The target is an RNase H type-1 domain-containing protein from Bacillales.

Target sequence: MLEVYIDGASAGNPGPSGIGIFIKGEGHQLRFSEYIGIYDNHTTEFIALLRGLEEAQKLSKELISVRSDSQIVVAAVEKRYAKNPVFKELLDKALEIADTFDFFFIKWVPDSSNLTADQLARKAIIKQKDS

Starting binder: SEHERLLRKYAGERMAVTLRNYAAALRQVGPKRKRHLARILKAFTRSAAREGDISDEARDDIIGFIDAVVAE

Folding the sequences together gives this model.
């Protein structure tokens, strides 16, 4: 089983945005911190989902459990539906990857249970400013 | 059968969808792969109970369901 913690951060809505991905399990403990450009808060969370699944897919195809503090992302994945065209495009790509796993789960978690992914997302924004 | 009893117990709940998905996945594979997937799903179920996502009763029911499908 891989546990995939995802979070997005934006300095403004829209604003400079980063994503954090923390993957643990099956002998892995991997951290990704990526600046993604200028986005709103919700778009950033969907990008974090897609990127998290792309990285998880490289490591395992058995059981992937995603953790997100975004209610909108969790609901969209569970319903397999998003009305917003930008969210729909990102969601459809993410679901295509998720459908390659033997088992896929998503779970909402409070911010206090997602600190590592949050710190990675914020770090990406800070690194961009210091460049 | 035991798996049918559990599907009836959880009828109309999100749990019933989960149980059907587990059964479908386990039935698609040969005996060696089936036992491997069953171990993974049981470990995940025990972890979910420890994290408080499901009750101890739901944990035991899911594990029993997996065992019943493997024994078919």
């Amino acid at each position: 089983m891989l546990e995939v913690y995802i979070d997005g951060a934006s300095a403004g809505n829209p604003g400079p945005s980063g994503i954090g991905i923390f993957i643990k399990g099956e002998g892995h403990q991997l951290r990704f911190s990526e600046y993604i450009g200028i986005y709103d808060n919700h778009t950033t969370e969907f990008i974090a989902l897609l990127r998290g699944l792309e990285e998880a897919q490289k490591l395992s195809k058995e059981l992937i459990s995603v953790r997100s503090d975004s209610q909108i992302v969790v609901a969209a994945v569970e319903k397999r539906y998003a009305k917003n065209p930008v969210f729909k495009e990102l969601l459809d790509k993410a679901l295509e990857i998720a459908d390659t796993f033997d088992f896929f789960f998503i779970k909402w978690v409070p911010d206090s249970s997602n600190l590592t992914a949050d710190q990675l997302a914020r770090k990406a924004i800070i690194k961009q400013k210091d460049s | 059968s035991e798996h049918e009893r559990l599907l009836r117990k959880y009828a109309g709940e999100r749990m019933a969808v989960t149980l059907r998905n587990y059964a479908a996945a386990l039935r698609q594979v040969g005996p060696k792969r089936k036992r491997h997937l069953a171990r993974i799903l049981k470990a995940f179920t025990r972890s979910a109970a420890r994290e408080g996502d499901i009750s101890d009763e739901a944990r035991d029911d899911i594990i029993g369901f997996i065992d019943a499908v493997v024994a078919e």

All structures and effects described here come from a prediction model, and real binding may differ.

We begin with Tyr22→Arg, in the binder's second helix. The model cannot place the starting design reliably, so the tyrosine has no contacts we can trust. This mutation yields a far tighter predicted binder. Arg22 lies against the target's Phe103 and Phe105, plausibly because its long stem and flat charged tip suit aromatic rings, though that does not explain why tyrosine fares poorly. This becomes our baseline.

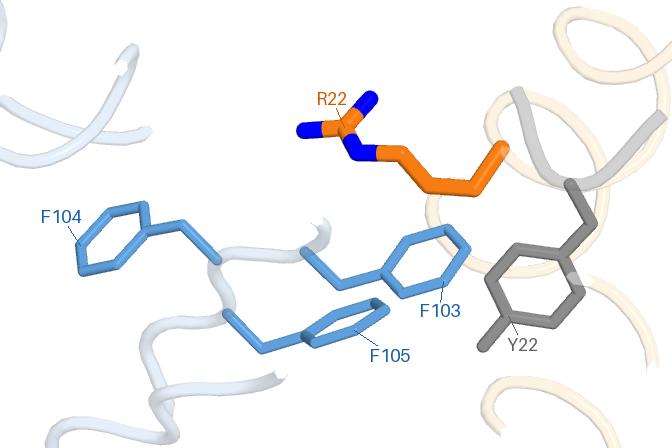
Tyr22→Arg beside the target's Phe103, Phe104 and Phe105, with the old side chain gray, the new one orange and target residues blue. Only one of the repeated predictions is pictured each time, with dashes for its possible hydrogen bonds; the discussion ignores those that don't recur across predictions.

Next comes Glu4→Arg, in the first helix, where the glutamate rests on the target's Pro110. Predicted affinity turns out essentially unchanged. The arginine only grazes the target's Trp108 and Pro110, suggesting that charge matters little here. The baseline stays.

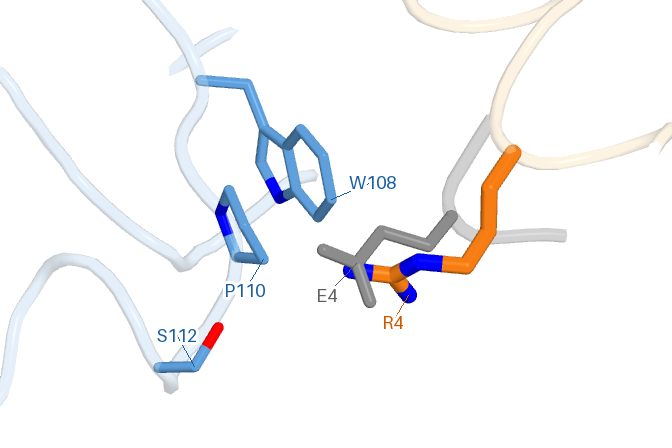
Glu4→Arg with the target's Trp108, Pro110 and Ser112.

Round three is Phe44→Ile, in the third helix, where the ring sits among the target's Met1, Leu63, Ser65 and Phe105. The binder is now expected to bind far less readily. It loses any dependable placement. Isoleucine is also hydrophobic, but probably too small and too differently shaped to fill this site. We keep Phe44.

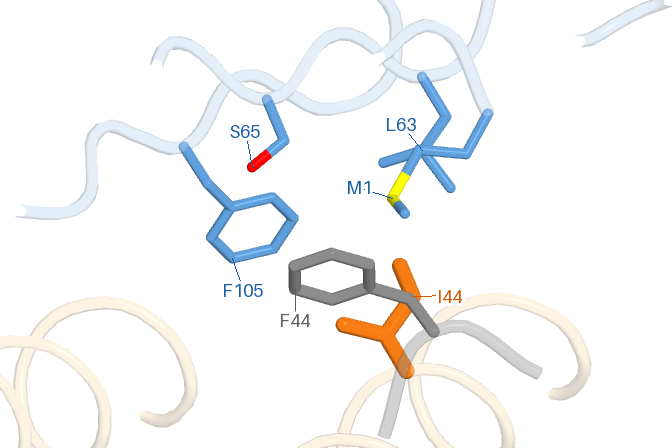
Phe44→Ile with the target's Met1, Leu63, Ser65 and Phe105.

We return to the glutamate beside the target's Pro110 with Glu4→Trp. When it is introduced, the modelled complex is no different in strength. The tryptophan meets the target's Trp108, while the binder's Arg8 leaves Pro110. With acidic, basic and aromatic residues faring alike, position 4 looks peripheral, and we leave it alone.

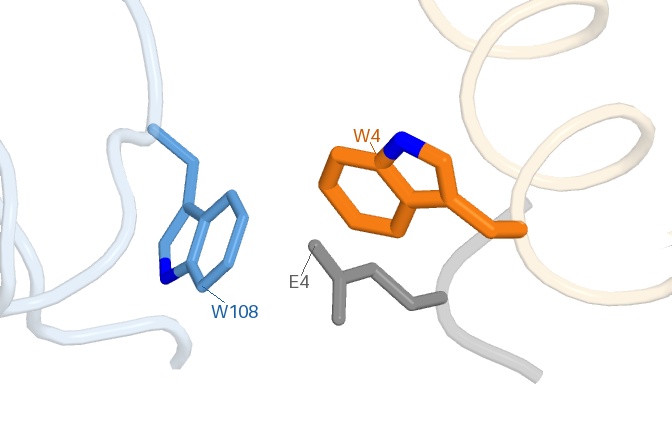
Glu4→Trp near the target's Trp108, with the old binder laid onto the new pose.

Now take Leu19→Lys/Arg22→Tyr/Ile40→Leu. On the target, Leu19 touches Phe105, Arg22 touches Phe103 and Phe105, and Ile40, from the third helix, touches Glu62, Leu63 and Phe103. The combination leaves the predicted hold looser. Lys19 finds no lasting partner, Tyr22 keeps only Phe105, and Leu40 loses Leu63. The binder's Arg14 also loses its salt bridge to the target's Glu78, although new contacts form elsewhere. Thinner hydrophobic packing may be the cost, but we cannot single out one mutation, and none is kept.

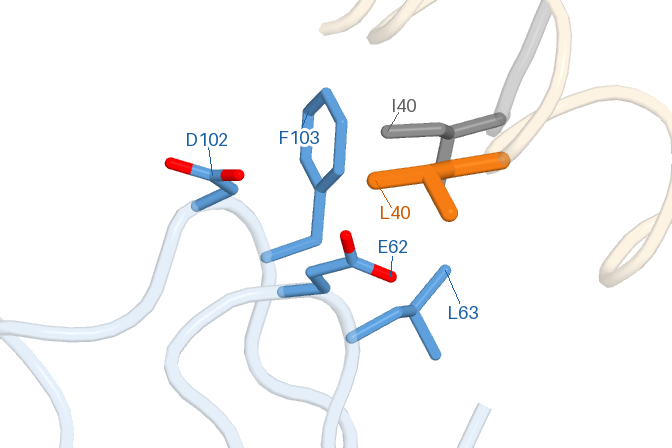
Ile40→Leu with the target's Glu62, Leu63, Asp102 and Phe103.

Round six is Glu4→Arg/Arg33→Glu/Phe44→Tyr. Glu4 and Phe44 sit as before, and Arg33, in the third helix, forms a salt bridge with the target's Asp102. The binding outlook is likely negative. Glu33 puts one acid beside another, while Tyr44 keeps the ring's neighbors and adds a hydrogen bond to the target's Ser65. Arg4 was neutral alone, so charge repulsion or the added hydroxyl is the likelier cause. The baseline stands.

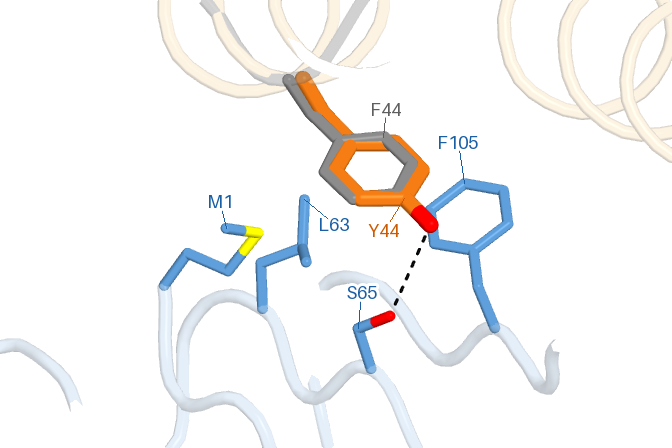
Phe44→Tyr with the target's Met1, Leu63, Ser65 and Phe105.

Next is Thr18→Arg/Arg20→Ile/Ser47→Lys. In the second helix, Thr18 touches the target's Phe105 and Arg20 has no regular partner; in the third, Ser47 just brushes the target's Met1. Together these yield a tighter predicted binder. Arg18 keeps Phe105 and pairs with the target's Glu78, Lys47 lies along Met1 and pairs with the target's Glu3, and Ile20 stays out of contact. The binder's Arg22 and His36 gain hydrogen bonds, while its Leu7 and Arg8 lose their contacts. Long basic side chains that both pack and reach acids could explain the gain, though none is tested alone. All three mutations enter the baseline.

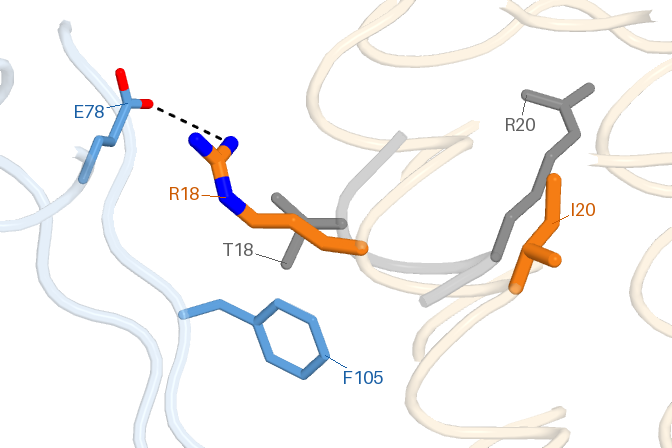
Thr18→Arg and Arg20→Ile with the target's Glu78 and Phe105.

Round eight tries Ile40→Asn, where the isoleucine nestles against the target's Glu62, Leu63 and Phe103. Computed affinity turns out lower. Asparagine hydrogen-bonds to Glu62 but gives up the packing, apparently a poor trade beside two hydrophobic residues. Ile40 stays.

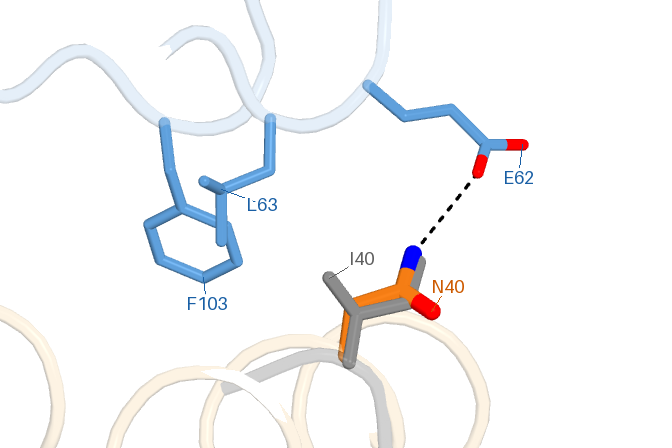
Ile40→Asn with the target's Glu62, Leu63 and Phe103.

One position along is Leu41→Tyr, at a leucine touching the target's Phe103 and Phe105. The binder is now predicted to bind less readily. Tyrosine reaches both rings, but the binder's Arg22 and Ile40 lose Phe103, even as its Leu26 and Leu37 pick up contacts. The bulkier side chain seems to disturb its neighbors, so we retain leucine.

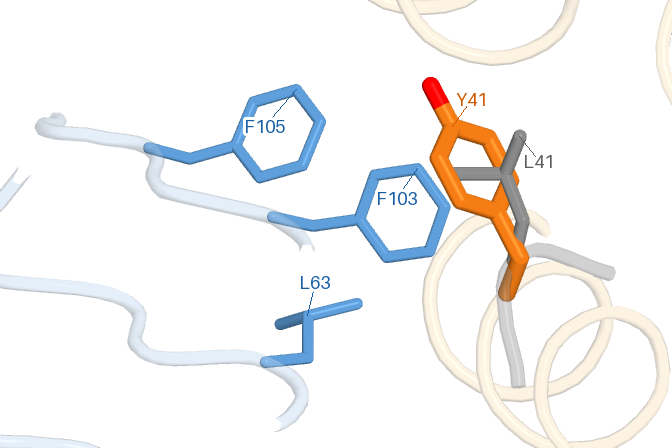
Leu41→Tyr with the target's Leu63, Phe103 and Phe105.

We move to a binder loop for Asp53→Pro. The aspartate lies against the target's Lys107 and forms a salt bridge with it. With proline introduced, the modelled complex is much weaker. Contact with Lys107 survives, but the charge pairing is gone, and proline may also strain the loop. Asp53 remains.

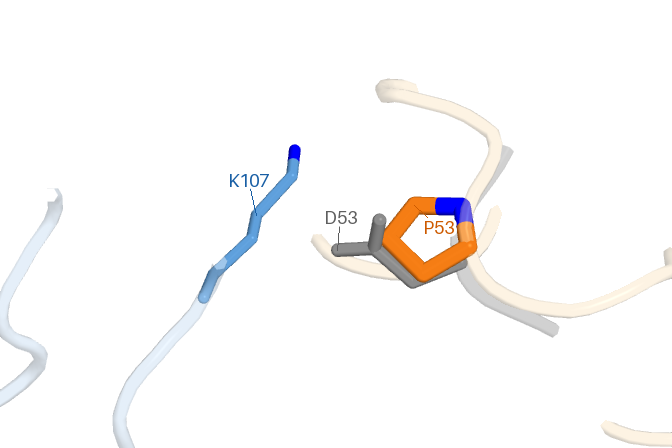
Asp53→Pro with the target's Lys107.

Round eleven is Arg14→Asn, at a second-helix arginine that pairs with the target's Glu78. It leaves the predicted hold about as it was. Asparagine hardly reaches Glu78, so this salt bridge appears dispensable, perhaps because the binder's Arg18 engages the same acid in the baseline. We carry on with Arg14.

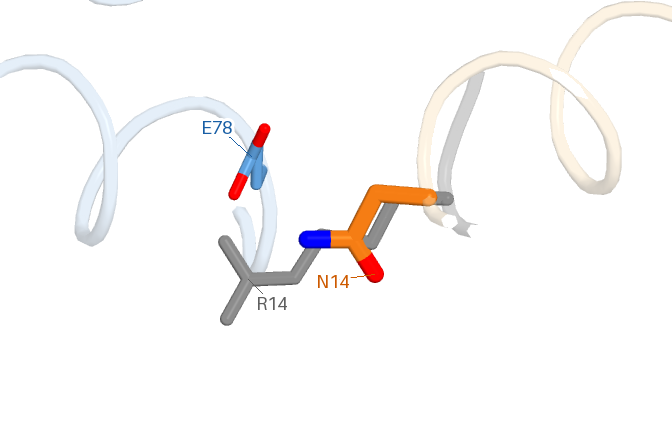
Arg14→Asn with the target's Glu78.

Now consider Ile40→Thr/Leu41→Met/Glu51→Gln, all in the third helix. Ile40 and Leu41 both contact the target's Phe103, while Glu51 forms salt bridges with the target's Arg67 and Lys107, despite lying near its Glu3. The binding outlook is likely to be strongly negative. The model no longer settles on a placement. Altered packing and lost charge could both contribute, and we cannot separate them. The set is dropped.

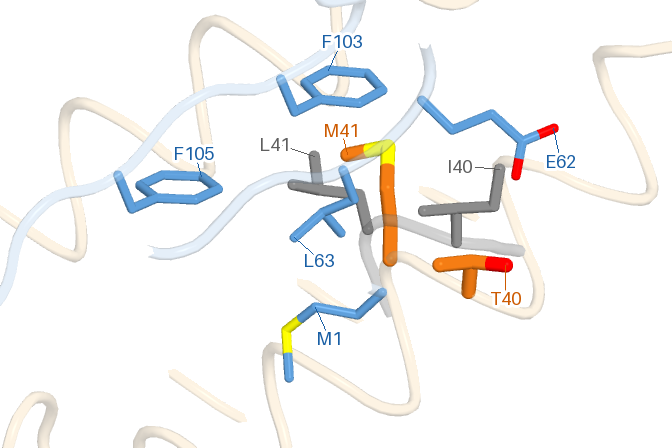
Ile40→Thr and Leu41→Met with the target's Met1, Glu62, Leu63, Phe103 and Phe105.

Leu41→Val revisits the leucine that spans the target's Phe103 and Phe105. It yields a far looser predicted binder. Valine reaches only Phe103, the binder's Ile40 loses that ring, and its Arg22 loses a hydrogen bond to the backbone of the target's Asp102. Taken with the tyrosine result, this suggests a site that needs leucine's size and shape to keep the surrounding packing intact. Leu41 stays.

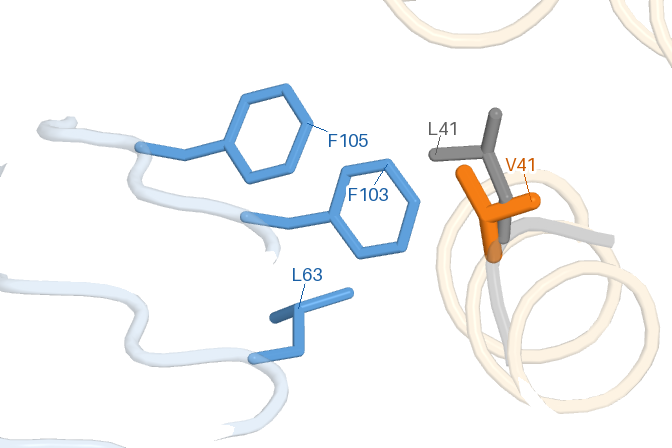
Leu41→Val with the target's Leu63, Phe103 and Phe105.

Round fourteen combines Arg33→Pro/Leu41→Ala/Ala43→Gln. Arg33 pairs with the target's Asp102, Leu41 meets the two phenylalanines, and Ala43, in the same helix, has no consistent target contact. Predicted affinity turns out far lower. No reliable arrangement emerges. Alanine probably leaves a gap, and proline removes a salt bridge and may distort the helix, but their shares are unknown. The baseline is unchanged.

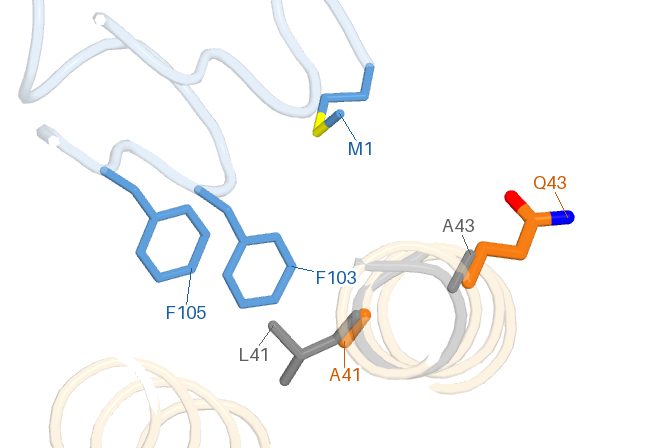
Leu41→Ala and Ala43→Gln with the target's Met1, Phe103 and Phe105.

Next comes Arg22→Asn/His36→Asn/Phe44→Trp. Arg22 touches both target phenylalanines and the Asp102 backbone, His36 in the third helix hydrogen-bonds to the target's Glu62, and Phe44 occupies its site by the target's Met1. The binder is now expected to bind far less readily. Asn22 keeps only Phe103, Asn36 loses touch, and Trp44 exchanges the target's Met1 and Ser65 for Phe103. The binder's Leu19 and Leu41 also leave Phe105, and its Arg18 loses the Glu78 salt bridge. Two shorter side chains and an oversized ring may together upset the fit. We keep none of them.

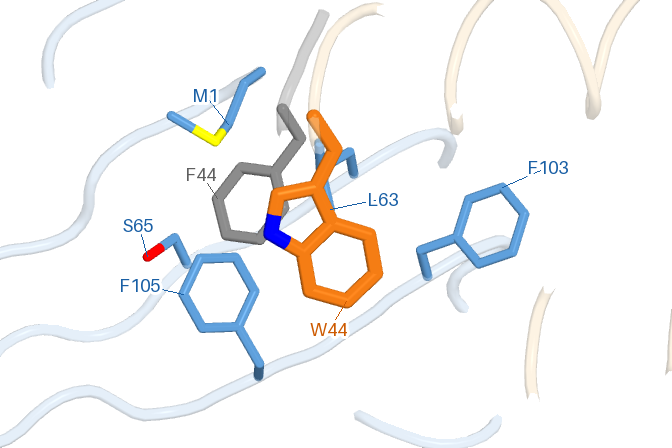
Phe44→Trp with the target's Met1, Leu63, Ser65, Phe103 and Phe105.

Round sixteen makes Arg22→Tyr alone, replacing the arginine that touches the target's Phe103, Phe105 and Asp102 backbone. When it is introduced, the modelled complex is tighter. Tyrosine meets both rings, and it and the binder's Arg18 each hydrogen-bond to the backbone of the target's Phe104. Arg18 gives up its salt bridge, and the binder's Leu41 leaves Phe105. Tyr22 was also present in the starting design and in round five, so its benefit seems to depend on the mutations from round seven, possibly Arg18. This is the new baseline.

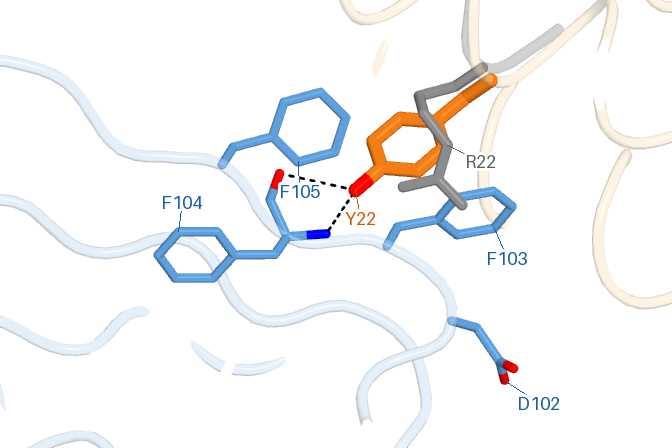
Arg22→Tyr with the target's Asp102, Phe103, Phe104 and Phe105.

Then comes Tyr22→Asp, at the tyrosine that now contacts the target's Phe103, Phe105 and Phe104 backbone. It leaves the predicted hold looser. Aspartate keeps only Phe103, as asparagine did, and is probably too short and polar to cover both rings. Tyr22 stays.

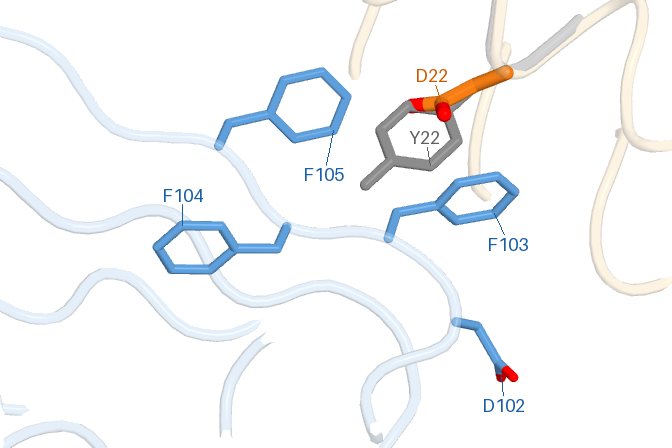
Tyr22→Asp with the target's Asp102, Phe103, Phe104 and Phe105.

The best design overall comes from round sixteen. It has a confidently modelled interface and is predicted to bind far better than the start. With position 22 back at tyrosine, its net change is Thr18→Arg/Arg20→Ile/Ser47→Lys.

Final binder: SEHERLLRKYAGERMAVRLINYAAALRQVGPKRKRHLARILKAFTRKAAREGDISDEARDDIIGFIDAVVAE

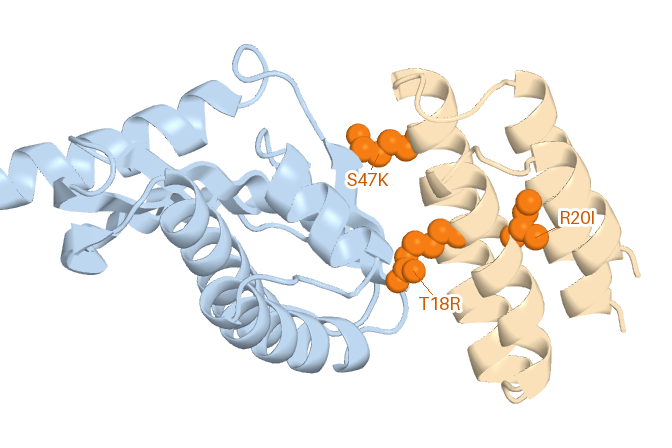
The final complex, with the target pale blue, the binder pale orange and side chains that differ from the start as orange spheres.

So what does this target want? The predictions favor close hydrophobic cover over its strand residues Leu63, Phe103 and Phe105. The binder supplies this with Phe44, Ile40 and Leu41, supported by Met15, Leu19 and Leu37. Position 22 needs a large side chain, with tyrosine preferred once Arg18, Ile20 and Lys47 are present.

Around that patch, the predictions favor complementary charges. The binder's Asp53 pairs with the target's Lys107, and Glu51 with Arg67 and Lys107, while the binder's Lys47 and Arg33 meet the target's Glu3 and Asp102. Of these, only Asp53 is tested alone. Binder positions 4 and 14 appear tolerant. The changes to avoid, by these predictions, are shrinking Phe44, making Leu41 larger or smaller, putting short polar residues at 22 or 40, placing proline at 53, and probably setting an acid opposite the target's Asp102.